User: The target is the Gnk2-homologous domain of Arabidopsis thaliana cysteine-rich repeat secretory protein 1: DQGPFVTWTSYDTTLYQFYFINTVEYRMDRLIQEAYSSSSYFAEETYHVSYLGEVYDLNGLVQCTPDLNQYDCYRCLKSAYNETKDCCYGKRFALVYSSNCMLTYKATFL

The starting antibody Fv is: VH: EVQLVQSGAEVKKPGSSVKVSCKASGGTSKVYEISWVRQAPGQGLEWMGGIFPFLDVANYAQKFQGRVTITADESTSTAYMELSSLRSEDTAVYYCARTDFFRSRGFIWGQGTLVTVSS VL: NFMLTQPHSVSESPGKTVTISCTRSSGSIGSSYVYWYQQRPGSAPTTVIYRNSKRPSGVPDRFSGSIDSSSNSASLTISGLKTEDEADYYCQSFDRSTKYFVFGGGTKLTVL

Here is the predicted structure of the unmutated complex.
């Protein structure tokens, strides 16, 4: 009954998709580590990106339900991130959630 | 605790449009969905569509595609539903509802907005 | 795309038990959570059961919810019926493919 992940993504991509994808991977991994090791199981950030004339803020947010233990929170968020590789590769935003966790990022161009 | 307050009742003529607002207060999550649900007199609940304000992405029930526009202003915690080309059968109470979707306790409902379409 | 079908009306005497069914037309009832809402005349709906079987704070334990994979349905059961339970009841689920919320047609409960 926990079901698979539900995914949402954008139509649009960034100009430098490889750079974007690597930036998302780096930043989301940090957020996941911060979230599962905190008492709130929550982490968010705004990360400024400026690369070859393309300028945007990358907003990331991750959260687990409070009833998970730390290991299950970590596994849920990592699984949610891996789902973005299927649904949302190179897209400006992704939202992936289940009954146990939620992971999202969006690029907001300046 | 989350509370949703909608704009007041409206009386409209056929062929016009209506825009209903839904302001959220309380709640700590930035990521939630606002749905719009209507209920014609004596009828059941009918989901029209919804939006994630954080992402500015909306989804519409097929029946309303092309006539409904759902928008949100994250900075004011307010969502809007605009229904165009109004007909008498659009007379209904329009509810907004919030879902914090994972492990949610269901829709948290606004008070409803009566829209009456008559000549 | 699926529909949720509820009986149009049910009635029962105070003190007795009533069950309101909610049958899913395609796909498994268990693939998404089922929610139940109570609506009294002139009022917005309120949740009486969430995530198949859980009660929000303030909802009496005489309200219970269940799902049944063999009949592909959910049920709301109200025991010890009181006249205050007279209301319309709606089931709701989520269609993962369209990302629509789906409501049942509603059931009018009369307590005689």
């Amino acid at each position: 009954d926990q079901g698979p992940f539900v995914t949402w993504t954008s139509y649009d991509t960034t100009l430098y998709q490889f750079y974007f994808i690597n930036t998302v991977e780096y930043r989301m991994d940090r957020l996941i580590q911060e979230a599962y090791s905190s008492s709130s199981y929550f982490a968010e950030e705004t990360y400024h990106v400026s690369y070859l004339g393309e300028v945007y803020d990358l907003n990331g947010l991750v959260q687990c339900t409070p009833d998970l233990n730390q290991y299950d929170c970590y596994r849920c968020l990592k699984s949610a991130y891996n789902e973005t590789k299927d649904c949302c590769y190179g897209k400006r935003f992704a939202l992936v959630y289940s009954s146990n966790c939620m992971l999202t990022y969006k690029a907001t161009f300046l | 605790e989350v509370q949703l307050v909608q704009s007041g009742a409206e009386v409209k003529k056929p062929g016009s449009s209506v825009k209903v607002s839904c302001k959220a207060s309380g709640g700590t999550s930035k990521v939630y969905e606002i749905s719009w649900v209507r209920q014609a007199p004596g009828q059941g609940l009918e989901w029209m569509g919804g939006i994630f304000p954080f992402l500015d992405v909306a989804n519409y029930a097929q029946k309303f595609q092309g006539r409904v526009t759902i928008t949100a202003d994250e900075s004011t915690s307010t969502a809007y539903m605009e229904l165009s080309s109004l007909r008498s059968e659009d007379t209904a109470v329009y509810y907004c509802a919030r879902t914090d979707f994972f492990r949610s306790r269901g829709f948290i409902w606004g008070q409803g907005t009566l829209v009456t379409v008559s000549s | 795309n699926f529909m949720l079908t509820q009986p149009h009306s049910v009635s029962e005497s105070p003190g007795k038990t009533v069950t309101i069914s909610c049958t899913r037309s395609s796909g498994s009832i268990g693939s998404s959570y089922v929610y139940w809402y109570q609506q009294r005349p002139g009022s917005a709906p309120t949740t009486v059961i969430y995530r198949n079987s859980k009660r929000p704070s303030g909802v009496p334990d005489r309200f219970s919810g269940s799902i049944d994979s063999s009949s592909n349905s959910a049920s709301l059961t109200i025991s010890g019926l009181k006249t205050e339970d007279e209301a319309d009841y709606y089931c709701q689920s989520f269609d993962r493919s369209t990302k629509y919320f789906v409501f049942g047609g509603g059931t009018k409960l009369t307590v005689l």

What does the site look like?

Reply: It is mostly a face of strands, exposing Val6, Trp8, Leu61, Phe93, Leu95, Tyr97 and Met102, with polar loop residues such as Thr65, Asp67 and Ser99 alongside. Antibody residues always carry VH or VL here, and the rest are the target's. Numbering is sequential along each chain. All structures and binding effects are computed, not measured.

User: Were the binder to carry VH leucine 55 to aspartate and VH phenylalanine 102 to serine, how would it fare?

Reply: VH Leu55, in CDR-H2, rests against Phe93, Leu95 and Lys106, while VH Phe102, in CDR-H3, covers Gln63, Thr65 and Ser99 through Met102. The mutant is likely worse than the starting design, which remains the baseline. The binder shifts, with the aspartate keeping Phe93 and hydrogen bonding to Thr104, and the serine reaching only Ser99. A charge on a hydrophobic patch may be costly, though either mutation could be responsible.

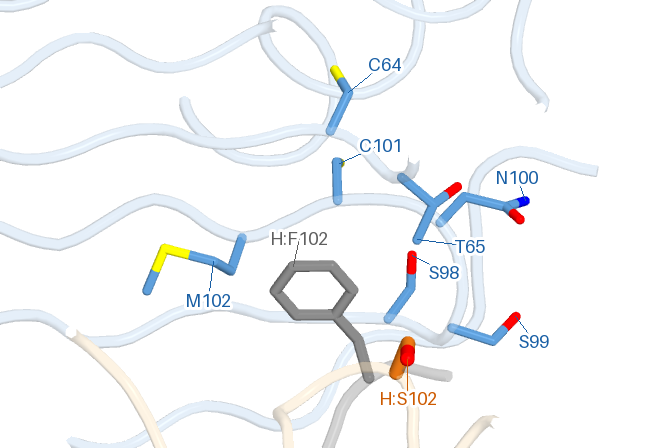
VH phenylalanine 102 to serine, with the old side chain gray, the new one orange and target residues, including Thr65, Ser99 and Met102, blue. Dashes in these pictures mark polar contacts in a single prediction; the description keeps to bonds found in a majority of the models.

User: VH Val31 touches Leu61, Leu95 and Met102, and VL Lys99 lies against Trp8 and hydrogen bonds to the Thr7 backbone. Does VH valine 31 to leucine with VL lysine 99 to valine improve binding?

Reply: No, predicted binding is far worse. The leucine meets Leu61 and Gln63 but leaves Leu95 and Met102. The valine touches Val6 and Trp8 without the hydrogen bond, and VH Phe52 loses Trp8 and Leu95. The pair probably disturbs the central packing.

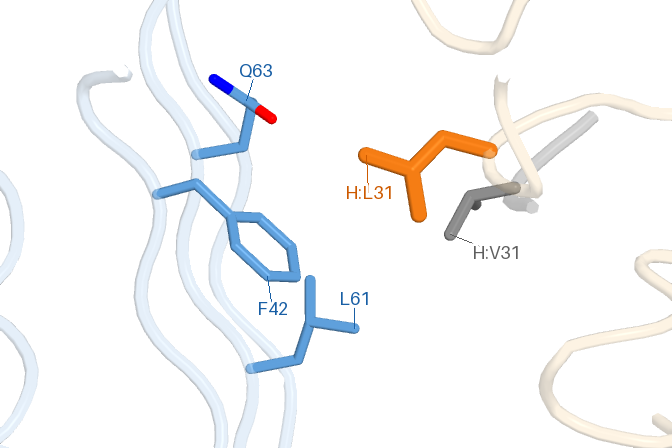
VH valine 31 to leucine near target Phe42, Leu61 and Gln63, with the old binder laid onto the new pose.

User: VH Phe101 touches only Tyr97, and VL Asn52 has no stable contact. True or false: VH phenylalanine 101 to leucine with VL asparagine 52 to aspartate weakens binding.

Reply: False; predicted binding barely shifts, and the baseline stays. The leucine reaches Leu95, Tyr97 and Met102, while the aspartate remains off the target. An aliphatic side chain can apparently stand in for this ring.

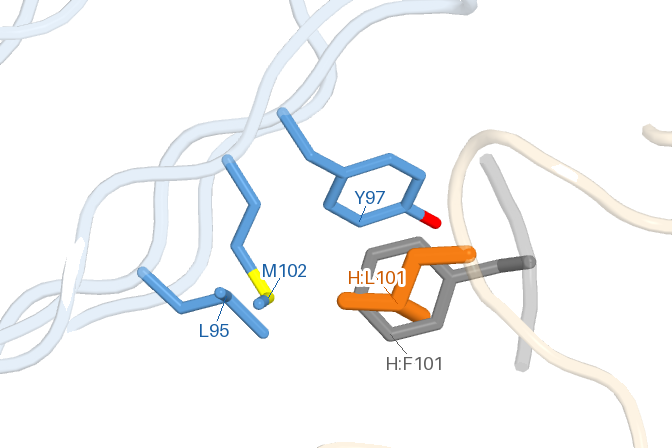
VH phenylalanine 101 to leucine beside target Leu95, Tyr97 and Met102.

User: Consider VH phenylalanine 102 to asparagine with VL lysine 99 to tyrosine. Does that raise, lower or preserve binding?

Reply: These replace the ring over Ser99 through Met102 and the lysine at Thr7 and Trp8. Predicted binding falls sharply. No reliable binding arrangement emerges, so there are no new contacts to explain the loss.

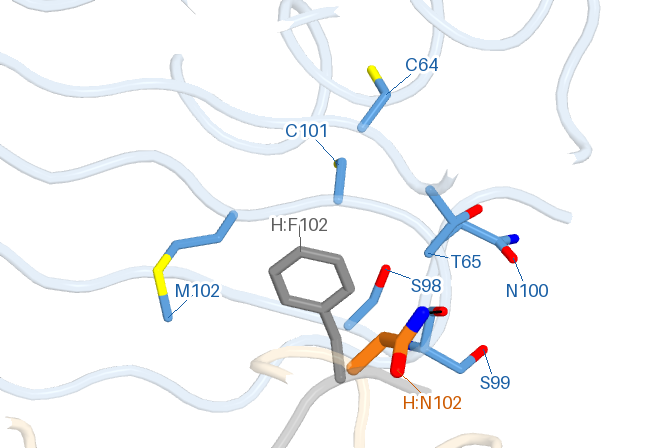
VH phenylalanine 102 to asparagine, with target Thr65 and Ser98 through Met102.

User: How would the binder fare with VH phenylalanine 52 to tyrosine, VH phenylalanine 101 to tryptophan and VL tyrosine 33 to histidine?

Reply: VH Phe52 sits on Trp8 and Leu95, VH Phe101 on Tyr97, and VL Tyr33 on Ser99. The mutant is likely slightly better and becomes the baseline. VH Tyr52 keeps its packing and hydrogen bonds to Tyr97, VH Trp101 spans Gln63, Tyr97, Cys101 and Met102, and VL His33 makes no lasting contact. The added hydroxyl and broader ring may together outweigh that loss.

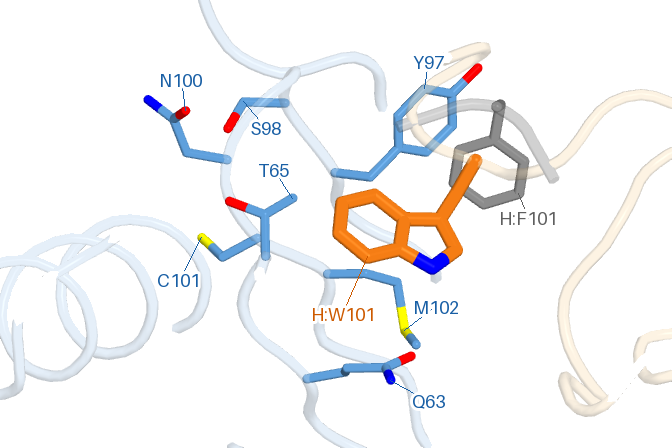
VH phenylalanine 101 to tryptophan among target Gln63, Tyr97, Cys101 and Met102.

User: VH Leu55 covers Phe93, Leu95 and Lys106, VH Thr99 has no stable contact, and VL Phe94 touches Val6. Does combining VH leucine 55 to glycine, VH threonine 99 to lysine and VL phenylalanine 94 to lysine improve binding?

Reply: No, it is predicted to be much worse. The binder moves, the glycine only grazes Phe93, and both lysines brush Tyr97, with VL Lys94 also skimming Val6 and Trp8. Removing two hydrophobic side chains while bringing charges near aromatic surface probably costs too much.

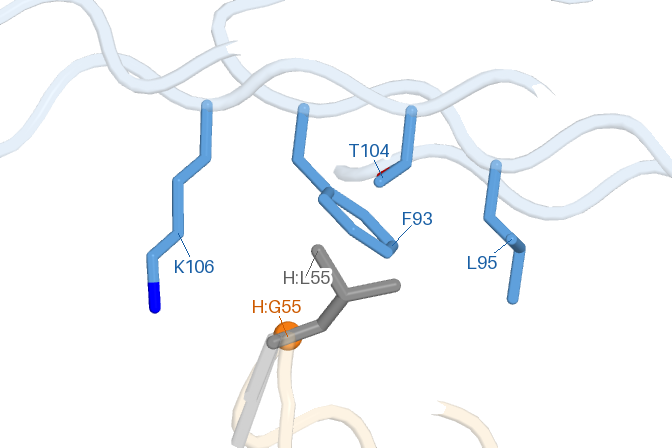
VH leucine 55 to glycine beside target Phe93, Leu95, Thr104 and Lys106.

User: VH Trp101 spans Gln63, Tyr97, Cys101 and Met102, whereas VH Arg103 and VL Ser32 have no steady partners in this baseline. True or false: VH tryptophan 101 to isoleucine, VH arginine 103 to histidine and VL serine 32 to threonine together weaken binding.

Reply: False; modelled binding hardly changes, and the mutations are not kept. The isoleucine contacts Leu95, Tyr97 and Met102, as leucine does there, and the other two stay unengaged. One set of hydrophobic contacts seems to replace another.

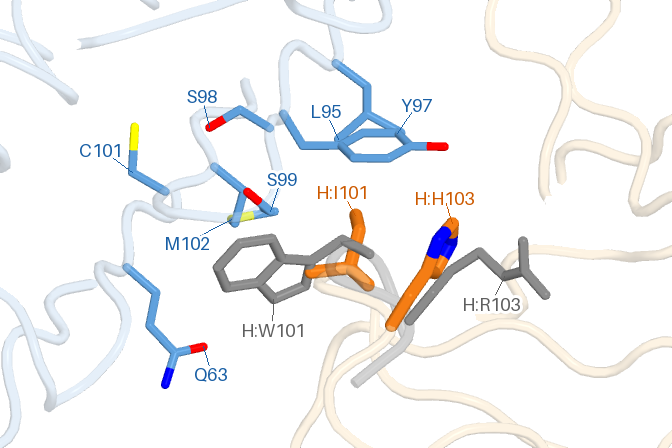
VH tryptophan 101 to isoleucine and VH arginine 103 to histidine, with target Gln63, Leu95, Tyr97 and Met102.

User: Consider VH phenylalanine 54 to tyrosine with VH tryptophan 101 to phenylalanine. Does binding rise, fall or hold?

Reply: VH Phe54 touches Leu61, Thr104 and Lys106, with a backbone hydrogen bond to Lys106, and VH Trp101 covers the patch around Tyr97. Binding is predicted to fall. The tyrosine only skims its neighbours, and VH Phe101 keeps just Tyr97. Looser packing at either position could account for it.

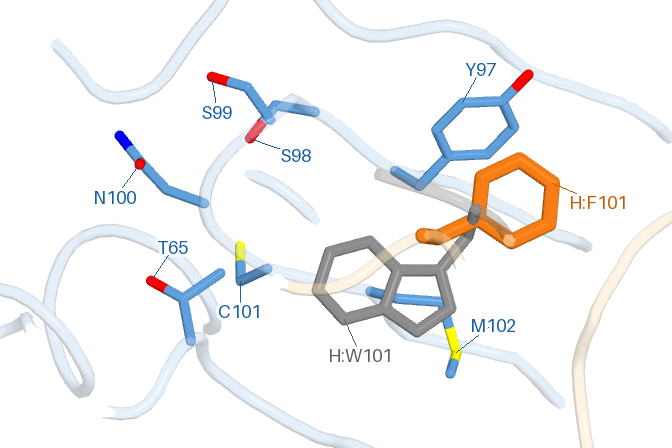
VH tryptophan 101 to phenylalanine near target Tyr97, Cys101 and Met102.

User: Were the binder to carry only VH leucine 55 to phenylalanine, how would it compare?

Reply: The leucine lies on Phe93, Leu95 and Lys106. The mutant is likely better and becomes the baseline. The ring keeps those partners and adds Thr104, while VH Phe54 gains Asn59 and VL Arg51 forms a salt bridge with Asp67. A larger, flat hydrophobic group probably covers this patch more fully.

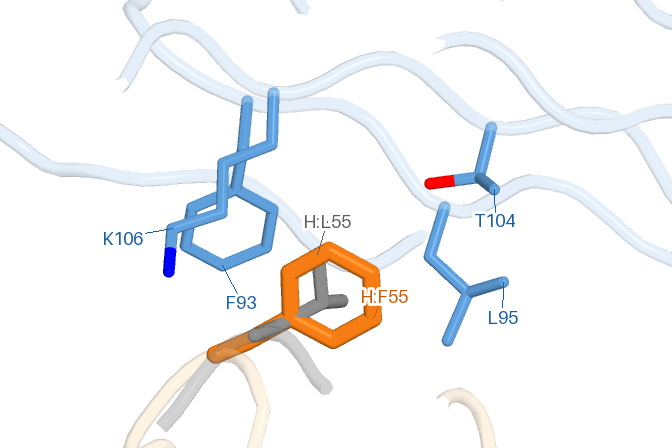
VH leucine 55 to phenylalanine against target Phe93, Leu95, Thr104 and Lys106.

User: VH Phe102 now only grazes Gln63, and VL His33 brushes Ser99. Does VH phenylalanine 102 to glycine with VL histidine 33 to tyrosine improve binding?

Reply: Yes, slightly, in the prediction, and both are carried forward. The glycine sits lightly by Thr65 and Pro66, and the restored tyrosine rests on Ser99. Dropping an underused ring may cost little while the tyrosine recovers some packing.

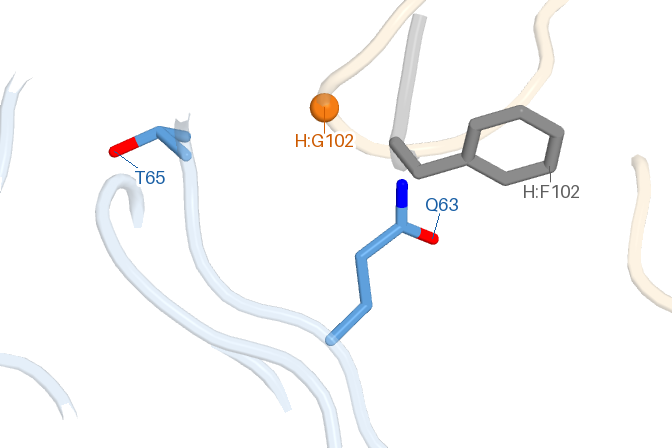
VH phenylalanine 102 to glycine near target Gln63 and Thr65.

User: VL Ser31 skims Gln2 and Ser99, and VL Lys99 contacts Val6, Trp8 and the Thr7 backbone. True or false: VL serine 31 to histidine with VL lysine 99 to methionine weakens binding.

Reply: True, it is expected to be far weaker. The binder shifts, the histidine has no stable partner, and the methionine lies on Val6, Tyr97 and Ser98. VH Tyr52 loses Trp8 and Leu95. Methionine has similar length to lysine but lacks its amine, so the Thr7 hydrogen bond may help position the binder.

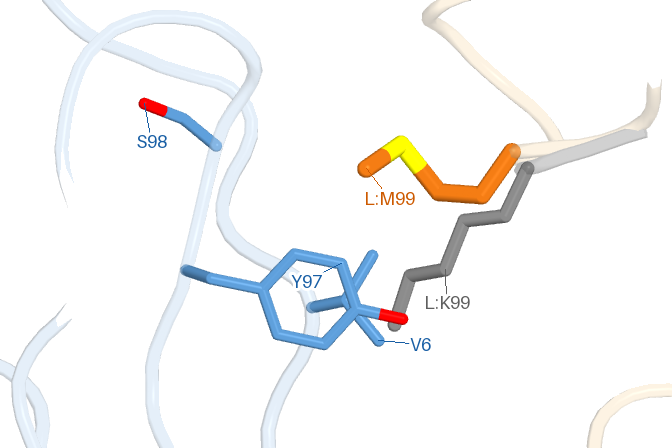
VL lysine 99 to methionine near target Val6, Tyr97 and Ser98, with the old binder laid onto the new pose.

User: Consider VL arginine 96 to alanine. Does it raise, lower or preserve binding?

Reply: This CDR-L3 arginine touches Val6 and hydrogen bonds to Ser99 and the Gln2 backbone. Predicted binding is preserved, and the baseline stays. The alanine only grazes Val6. The lost bonds may be worth little because water competes for such polar groups.

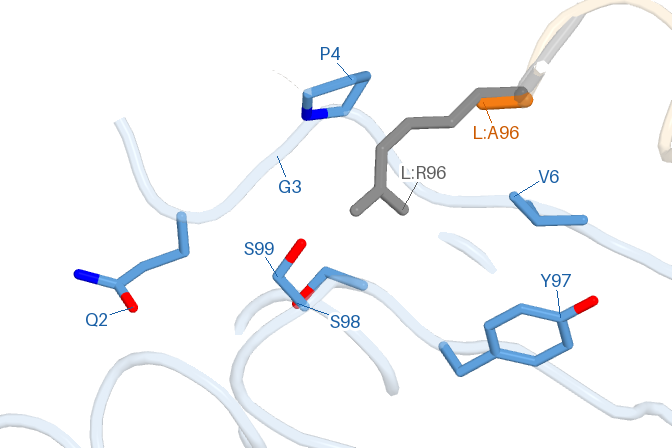
VL arginine 96 to alanine, with target Gln2, Pro4, Val6 and Ser99.

User: How would VH tyrosine 52 to phenylalanine with VH phenylalanine 55 to leucine fare?

Reply: VH Tyr52 lies on Trp8 and Leu95, and VH Phe55 on Phe93, Leu95, Thr104 and Lys106. The mutant is likely worse than the baseline. VH Phe52 keeps the same partners, but the leucine gives up Thr104 and VH Phe54 loses Asn59. That mirrors the single mutation at VH 55, suggesting the lost ring matters, though the hydroxyl may contribute.

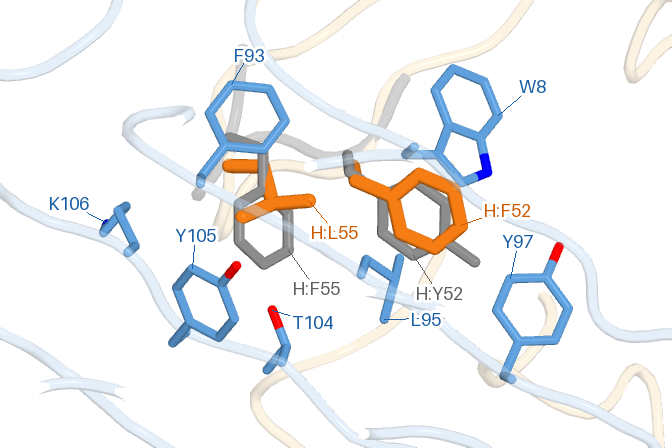
VH phenylalanine 55 to leucine and VH tyrosine 52 to phenylalanine, with target Trp8, Phe93, Leu95 and Thr104.

User: VH Glu33 has no stable contact. VH Trp101 now covers Gln63 through Thr65, Tyr97 and Asn100 through Met102, and hydrogen bonds to the Ser98 backbone. Does VH glutamate 33 to arginine with VH tryptophan 101 to phenylalanine improve binding?

Reply: Yes, a slight gain is predicted, making this the baseline. The arginine brushes Trp8 and Tyr97. The phenylalanine loses the hydrogen bond but covers much the same patch, plus Ser99, perhaps using room left by VH Gly102. The contacts do not clearly explain the gain.

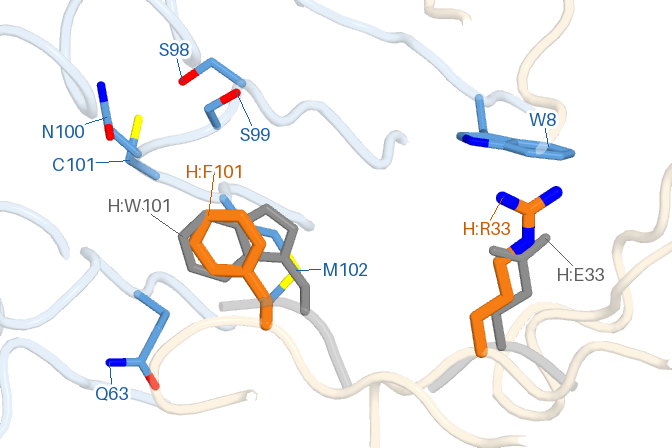
VH tryptophan 101 to phenylalanine and VH glutamate 33 to arginine, with target Trp8, Gln63 and Ser98 through Met102.

User: VH Phe101 covers that patch, VH Gly102 skims Thr65 and Pro66, and VL Lys99 holds Val6 through Trp8. True or false: VH phenylalanine 101 to leucine, VH glycine 102 to serine and VL lysine 99 to glutamate together weaken binding.

Reply: True, computed binding is far weaker, and the binder's placement is too uncertain to assign contacts. The charge reversal is a plausible cause, since glutamate's side chain cannot donate the bond to Thr7, but this mutant does not isolate it.

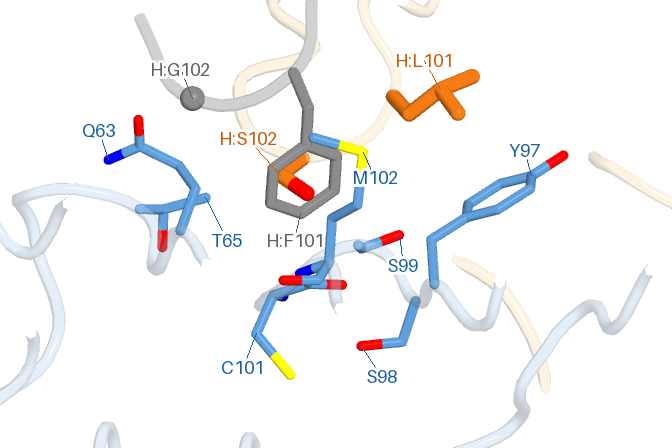
VH phenylalanine 101 to leucine and VH glycine 102 to serine, with target Gln63, Thr65, Tyr97 and Met102.

User: Consider VH lysine 30 to arginine with VH arginine 105 to proline. Does binding rise, fall or hold?

Reply: VH Lys30 lightly touches Glu44, Asn59 and Leu61, and VH Arg105 has no steady partner. Binding is expected to hold, and neither mutation is kept. The new arginine hydrogen bonds to Asn59, the proline stays off the target, and VH Phe101 loses Ser99. Both mutated positions seem peripheral.

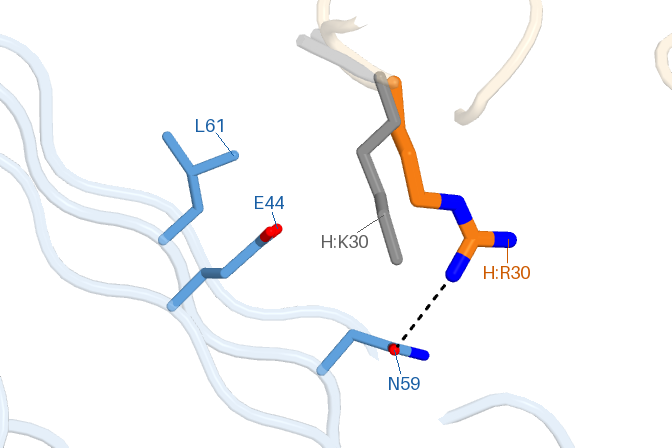
VH lysine 30 to arginine near target Glu44, Asn59 and Leu61.

User: Were the binder to carry VH glycine 102 to serine alone, how would it fare?

Reply: The glycine just reaches Thr65 and Pro66. The mutant is likely on par with the baseline, which stays. The serine settles against Gln63, apparently small enough to fit. This suggests that serine alone does not explain the losses in the earlier mutants containing it.

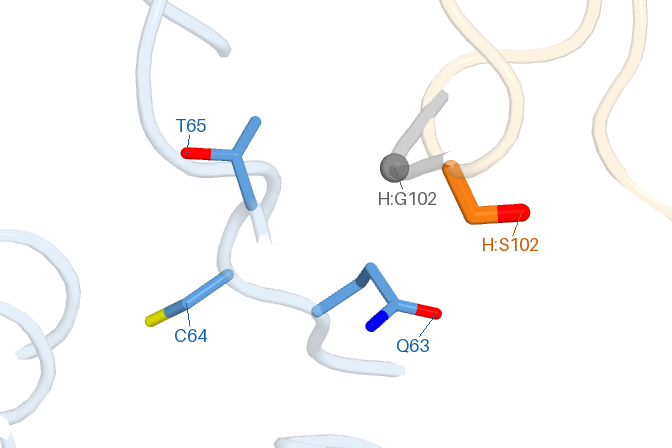
VH glycine 102 to serine beside target Gln63, Cys64 and Thr65.

User: Which design is best overall?

Reply: The current baseline, predicted to bind far better than the start: VH: EVQLVQSGAEVKKPGSSVKVSCKASGGTSKVYRISWVRQAPGQGLEWMGGIYPFFDVANYAQKFQGRVTITADESTSTAYMELSSLRSEDTAVYYCARTDFGRSRGFIWGQGTLVTVSS VL: NFMLTQPHSVSESPGKTVTISCTRSSGSIGSSYVYWYQQRPGSAPTTVIYRNSKRPSGVPDRFSGSIDSSSNSASLTISGLKTEDEADYYCQSFDRSTKYFVFGGGTKLTVL

It carries VH glutamate 33 to arginine, VH phenylalanine 52 to tyrosine, VH leucine 55 to phenylalanine and VH phenylalanine 102 to glycine. Its interface is modelled with confidence.

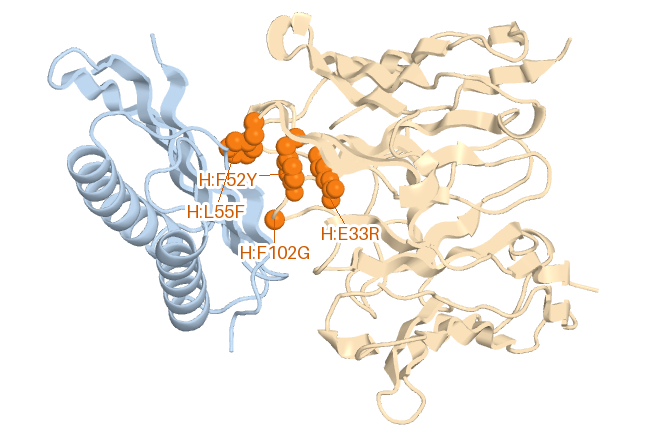
The whole final complex, with the target pale blue, the binder pale orange and side chains that differ from the start as orange spheres.

User: What does this target want from a binder?

Reply: The predictions favor aromatic CDR-H2 side chains across the strands: VH Tyr52 on Trp8 and Leu95 with its hydroxyl at Tyr97, VH Phe54 at Asn59 and Lys106, and, most clearly, VH Phe55 over Phe93, Leu95, Thr104 and Lys106. In CDR-H3 they favor a sizeable hydrophobic residue at VH 101, against Tyr97 and Met102, while VH 102 can be small.

They also favor keeping VL Lys99, with its chain along Val6 and Trp8 and its hydrogen bond to the Thr7 backbone. Every mutant replacing it is predicted to be far worse, although each carries other mutations. With the same caveat, they argue against aspartate or glycine at VH 55. VH 30 and VL 96 appear more forgiving.